# Side chains at a minibinder interface with glutathione transferase

The target, a glutathione transferase from Mucorineae: MVSPADKLKNLELHYFTVVKGSTTMGRGEYVRLLLEDAGIDFKYIRHDAAEWGKLKQELLDKNIRAPTMPYITVDGEYFGKTVPIMRYISRKLGKYEGSNDKENQLLDAYSDIIMDWASRWAAALFSEDIPKATELYKGKQAPDAYKAFEEILSDTEGPYLLGKEISYADFLLYHIMEDDGSEINSESQPRLSRFKTEFEKRPNLAKYLATERK

The starting 63-residue minibinder: MSEYEKLAERLLEKYPEAKPFFDDAFQGLGGPDSPKYQKLINYFERNPDLEVAEMLFIELASE

This is the structural model for those sequences.
Amino acid sequence: MVSPADKLKNLELHYFTVVKGSTTMGRGEYVRLLLEDAGIDFKYIRHDAAEWGKLKQELLDKNIRAPTMPYITVDGEYFGKTVPIMRYISRKLGKYEGSNDKENQLLDAYSDIIMDWASRWAAALFSEDIPKATELYKGKQAPDAYKAFEEILSDTEGPYLLGKEISYADFLLYHIMEDDGSEINSESQPRLSRFKTEFEKRPNLAKYLATERK
Amino acid sequence: MSEYEKLAERLLEKYPEAKPFFDDAFQGLGGPDSPKYQKLINYFERNPDLEVAEMLFIELASE
Repeated sequence: MVSPADKLKNLELHYFTVVKGSTTMGRGEYVRLLLEDAGIDFKYIRHDAAEWGKLKQELLDKNIRAPTMPYITVDGEYFGKTVPIMRYISRKLGKYEGSNDKENQLLDAYSDIIMDWASRWAAALFSEDIPKATELYKGKQAPDAYKAFEEILSDTEGPYLLGKEISYADFLLYHIMEDDGSEINSESQPRLSRFKTEFEKRPNLAKYLATERK
Repeated sequence: MSEYEKLAERLLEKYPEAKPFFDDAFQGLGGPDSPKYQKLINYFERNPDLEVAEMLFIELASE
């Protein structure tokens, strides 16, 4: 029987080095959490921001169009874009996907919603008027997102977005909550609280989350 | 010379230590006609902190 690792030979994850003083691991962490939970071998190649210009040109010279970070290589073959990477990995493993067309559409929808949330979080950090953007983000955009995912989680038996089985969108939800940093109130947000607890108890993730992670 | 090339030159006169960062930004985000390059230059003009500018660069290079 072919192991999951044999389907993703010589897997490399590429992303930037964590900026000194930053608390976020960035978009590479979405992919890394999935890889760590899956327990498959990979190399995490970190690049200083100053290396991107040269690296991008090398990718373009290999006819890779619109290269961005993060990306993976599988036996030297490039795959880009955060969520498409995670879908590709999930498909190759036969895990972390929905069980039918409806569930797969929900994963598409949830991942788009979470990536929109991530964009709003990032936009607040780099706004022309940071105090005003932060007020909108913390006062409305983040609370609305937590409310929506509390409701989504309440629509299943849990603990995950599709129910008992973890899917690739759960890694997106976990990490955007890490970047956002809001505390989960277990009385008003019992499903998000349960989601976080059960996510962190997964054996491979528990080991990984106890490391330096940078 | 474009408006953004001129702005970058003025910023480098004031912050010469930023030259390697802007050389990489020119190559990595596209030239002065790129919206991503323009956003970074405008941000650095308002907030001349290379560590924060690097965080924005990373976001602009990520998807």

The site included a target helix running from A49 to Q57, the aromatic residues F16, W52 and F126, and the basic residues R27 and K81. Binder helix 2 lay against that helix, helix 4 crossed the aromatic surface, and the C-terminal tail reached the target loop around M69.

Every structure and every effect on binding here was a computational judgment, not a measurement. Each candidate was made from the best design so far, called the parent, and compared with it.

## The helix 2 edge

With Q27V installed, the design was predicted to be a superior binder, and it became the parent. Both side chains rested on target G53, while binder R46 gained a salt bridge to target E128. Glycine leaves a helix surface exposed, and compact, nonpolar valine may cover it better than flexible glutamine.

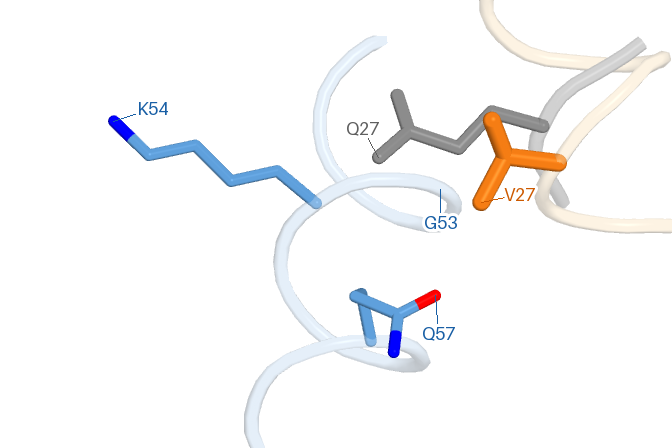
Q27V beside target G53, K54 and Q57, with the old side chain gray, the new one orange and target residues blue. These views use one predicted model apiece and draw its polar contacts as dashes; only those that persist from model to model count as bonds in the text.

## Helix 4 and the tail

Swapping in E51A left a far weaker predicted binder. The glutamate, in helix 4, had only grazed target V19 and K20, yet with alanine the binder could not be placed reliably. Such light contacts did not explain the loss.

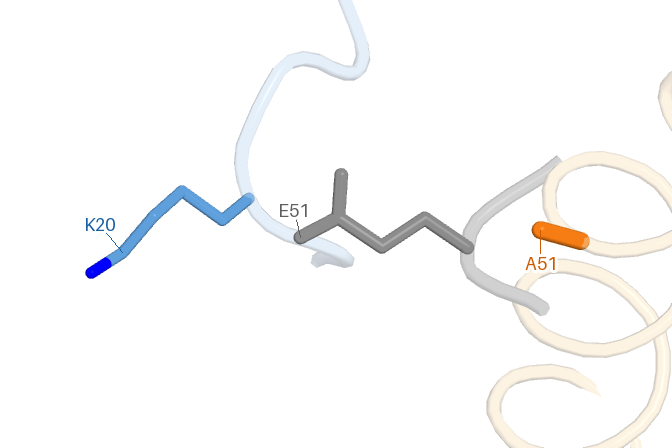
E51A, laid onto the parent's pose, near target K20.

The candidate with I58L was a much weaker computed hit than the parent. Isoleucine had sat against target F16 and A49, whereas leucine gave no dependable complex. The two are isomers, so shape probably mattered: leucine branches one carbon farther from the backbone.

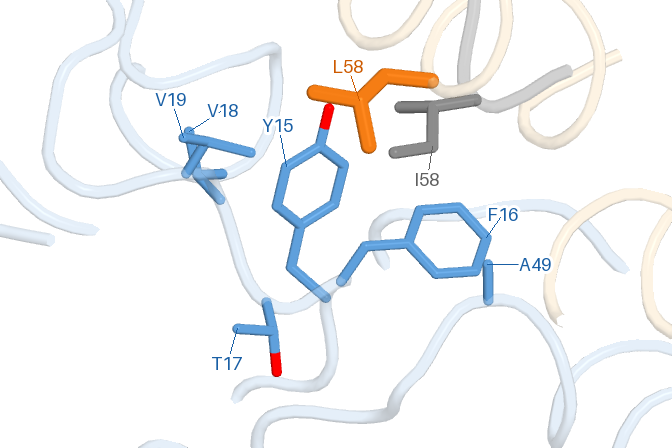
I58L among target Y15, F16, T17, V19 and A49.

Swapped into the parent, S62M severely impaired modelled binding. This tail serine had hydrogen-bonded to target Y15 and nestled against R27, but methionine left the binding mode uncertain. It lacks the hydroxyl and may also have been too long for the space.

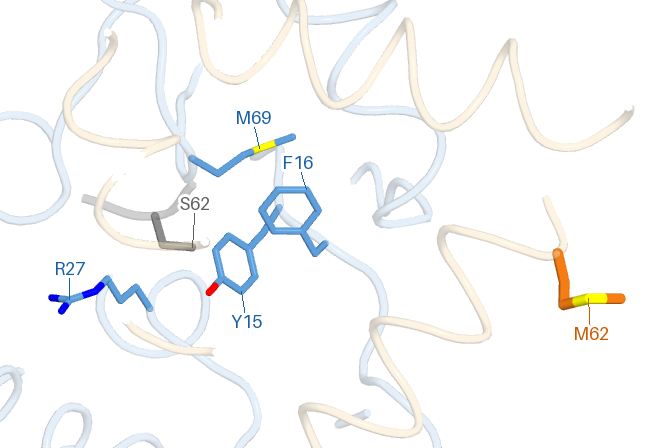
S62M, overlaid on the parent's pose, with target Y15, F16, R27 and M69.

Against the target, E63N made for an essentially unchanged predicted binder, and the parent stayed. The terminal residue traded its salt bridge to target K81 for a hydrogen bond and kept its backbone bonds to M69 and T82, while some helix 2 contacts shifted. The side-chain charge therefore seemed dispensable.

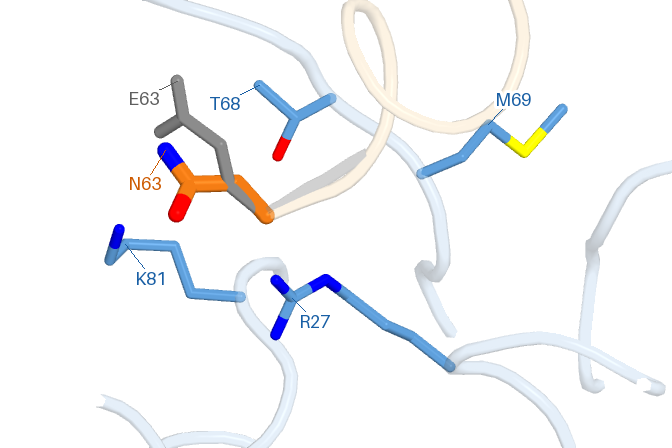
E63N with target R27, T68, M69 and K81.

The A61S variant was expected to bind less tightly than the parent. At the end of helix 4, serine kept alanine's contacts with target F16 and W52 and its backbone bond to M69. However, binder G28 lost its hydrogen bond to target W52, and binder R46 its salt bridge. A hydroxyl may be poorly accommodated between these aromatic rings.

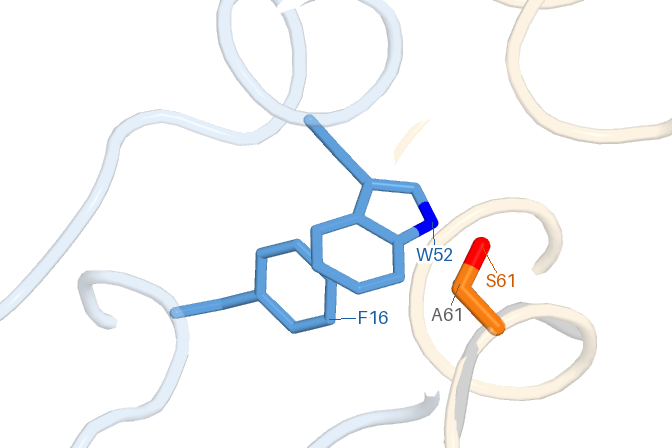
A61S beside target F16 and W52.

## Along the target helix

With V27S installed, the candidate was predicted to be a far inferior binder. Valine had covered target G53, but serine yielded no trustworthy placement. Since valine outranked both glutamine and serine, nonpolar surface seemed to be what this position needed.

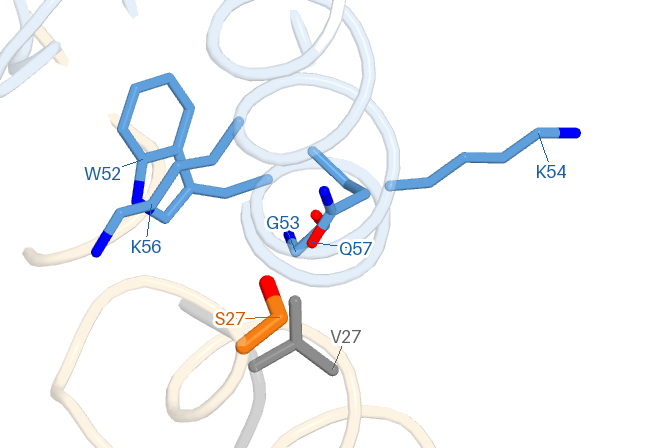
V27S, laid onto the parent's pose, near target W52, G53, K56 and Q57.

Swapping in E54D left the binder much weaker in the prediction. Glutamate had reached from helix 4 to target V19 and A49, while aspartate left the complex unresolved. Aspartate keeps the charge but is shorter and less favorable in helices, and either difference could have mattered.

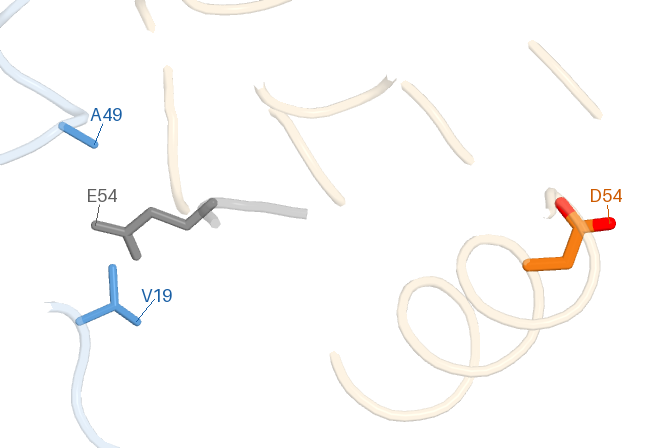
E54D, overlaid on the parent's pose, with target V19 and A49.

The candidate with I58T was a computed hit comparable to the parent and was not carried forward. Threonine stayed against target F16 but lost A49. Like isoleucine, and unlike leucine, it branches at the beta carbon, suggesting that branching counted for more here than hydrophobicity.

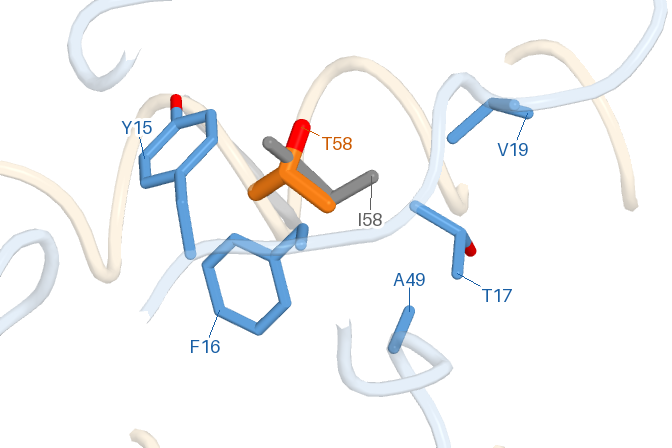
I58T among target Y15, F16, T17, V19 and A49.

## The flanks of helix 4

Introduced into the parent, L56W sharply impaired predicted binding. Tryptophan met target F126 as leucine had. Binder F57 and E63 gained contacts, while binder D24 lost its hydrogen bond to target G53. The larger ring may have nudged the binder, although the contacts did not account for so large a drop.

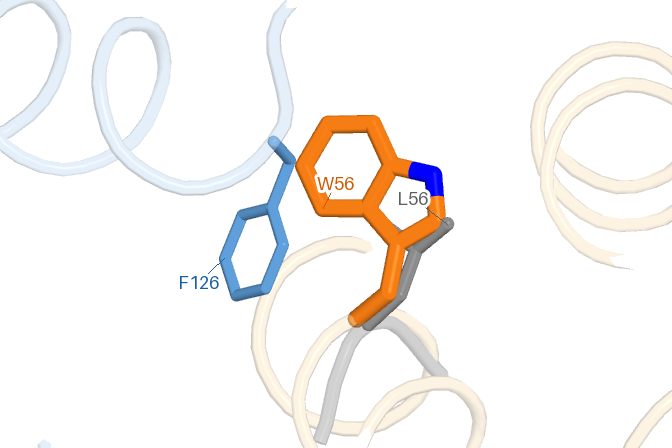
L56W beside target F126.

E51W made for a far worse modelled binder. Glutamate had brushed target V19 and K20, and tryptophan only skimmed V19. With alanine also faring badly, this position seemed to prefer a flexible polar side chain.

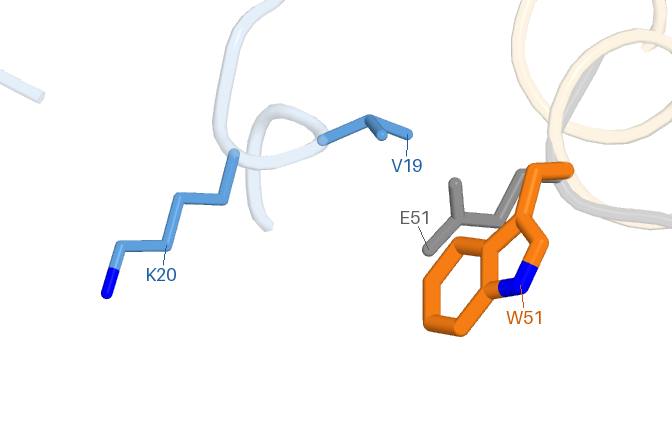
E51W near target V19 and K20.

The E54I variant was expected to bind far less tightly than the parent. Although glutamate's partners, target V19 and A49, are nonpolar, isoleucine produced no convincing arrangement. Together with aspartate, this suggested a need for glutamate's long, unbranched stem.

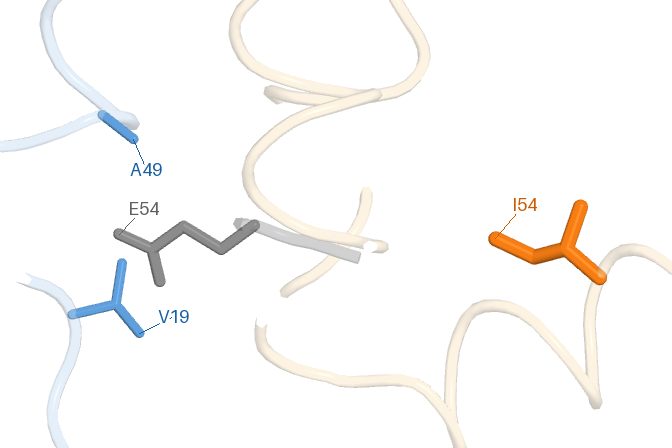
E54I, laid onto the parent's pose, with target V19 and A49.

## Where helices 2 and 4 meet the target

With D24S installed, the design was predicted to be a far superior binder, and it became the parent, retaining Q27V. In helix 2, aspartate had touched target A50 and hydrogen-bonded to the backbone of G53. Serine kept both interactions and also bonded to the backbone of A49 and A50. A small, neutral hydroxyl probably sits against backbone more easily than a carboxylate, which is costly to strip of water. Elsewhere, binder F57 gained contact with target F16, and binder I58 lost target A49.

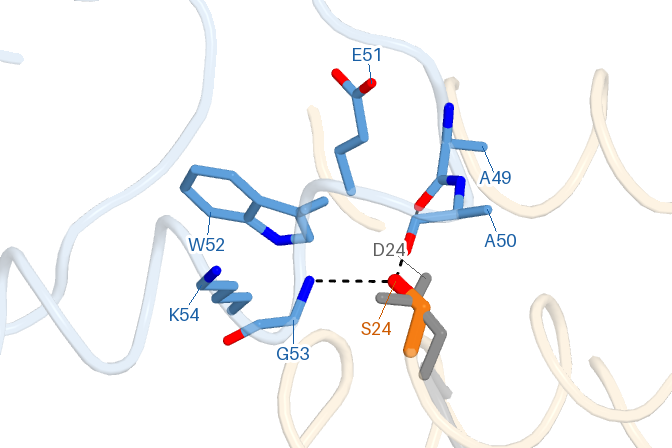
D24S beside target residues A49 through K54.

Swapping in F57V left a much weaker predicted binder. The helix 4 phenylalanine had spanned target F16, A49 and W52, but valine reached only A49. New contacts from binder F21 and I58 apparently could not make up for the lost aromatic packing.

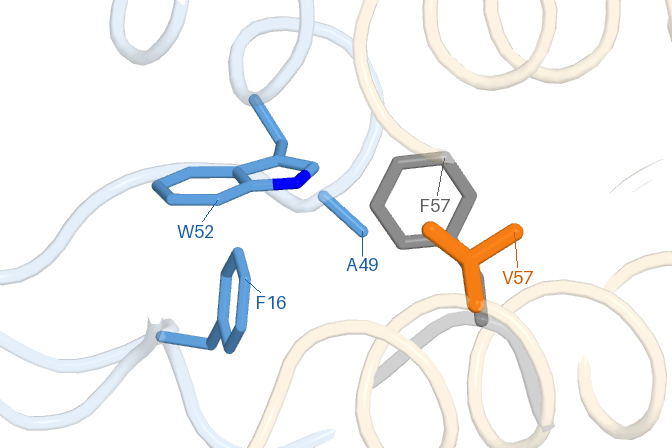
F57V with target F16, A49 and W52.

The candidate with F57W was also a far weaker computed hit. Tryptophan kept phenylalanine's partners, but binder G28 lost its hydrogen bond to target W52, and binder S62 no longer pressed against target Y15. The pocket seemed sized for phenylalanine, with valine too small and tryptophan too large.

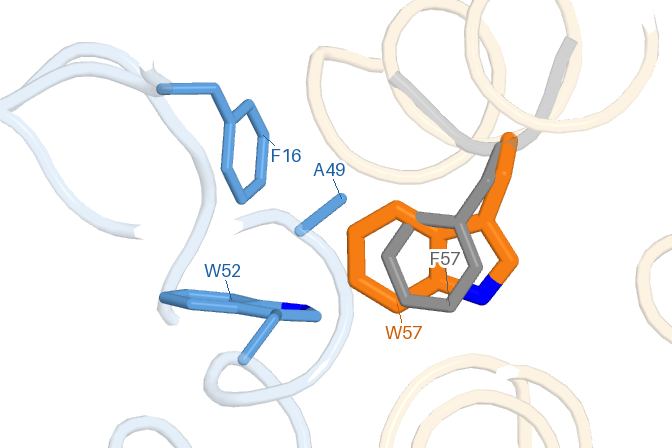
F57W with target F16, A49 and W52.

Swapped into the parent, E51Q did not appreciably alter predicted binding, so glutamate stayed. In this parent it leaned on target V19, whereas glutamine hydrogen-bonded to the backbone of target K20. Set beside alanine and tryptophan, this pointed to length and polarity rather than charge.

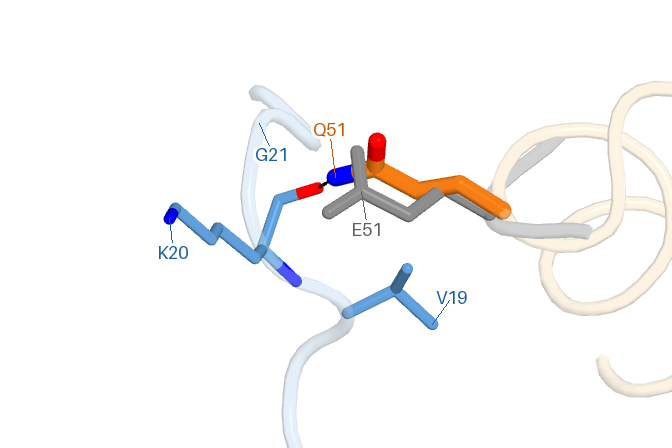
E51Q near target V19, K20 and G21.

Against the target, F21L made for a better modelled binder and was kept. Phenylalanine had scarcely reached target A49, while leucine settled against it. Farther along helix 2, binder V27 gained contacts with target K56 and Q57, including a hydrogen bond from its backbone to K56. The smaller side chain may have let the helix seat more closely.

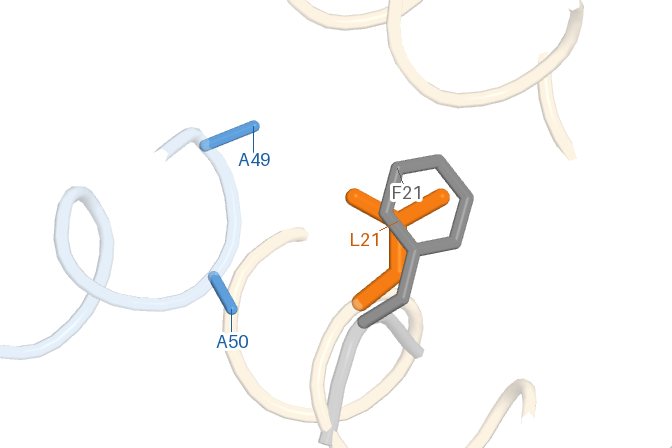
F21L beside target A49 and A50.

## The whole interface

The best design carried F21L+D24S+Q27V and was predicted to bind far better than the start, with a confidently modelled interface.

Its sequence: MSEYEKLAERLLEKYPEAKPLFDSAFVGLGGPDSPKYQKLINYFERNPDLEVAEMLFIELASE

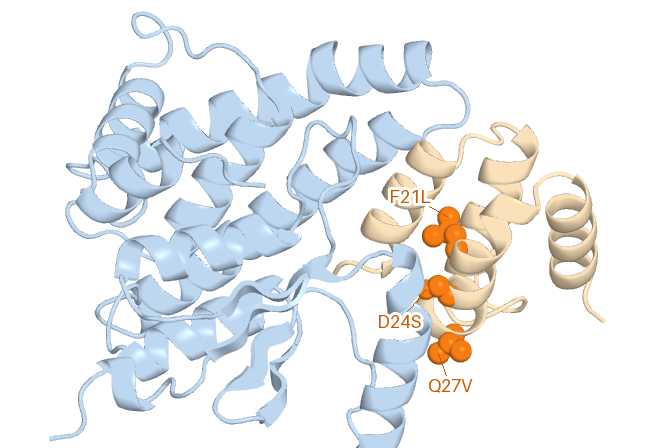
The final complex, with the target pale blue, the binder pale orange and side chains that differ from the start as orange spheres.

On binder helix 2, the predictions favored modest side chains against the target helix: leucine at 21, serine at 24 to bond with the backbone, and nonpolar valine at 27.

On helix 4, they favored phenylalanine at 57, a beta-branched residue at 58 and alanine at 61, all around target F16. Near target V19, they preferred glutamate or glutamine at binder position 51 and glutamate at 54. Binder Y43, M55, L56 and E59 surrounded target F126, with E59 also pairing with target R27, although of these only L56 was varied. In the tail, serine suited position 62, while 63 accepted glutamate or asparagine with its backbone bonds intact.

The predictions argued against extra bulk at binder positions 51, 56, 57 and 62, shorter side chains at 51, 54 and 57, serine at 27 or 61, and a shifted branch point at 58.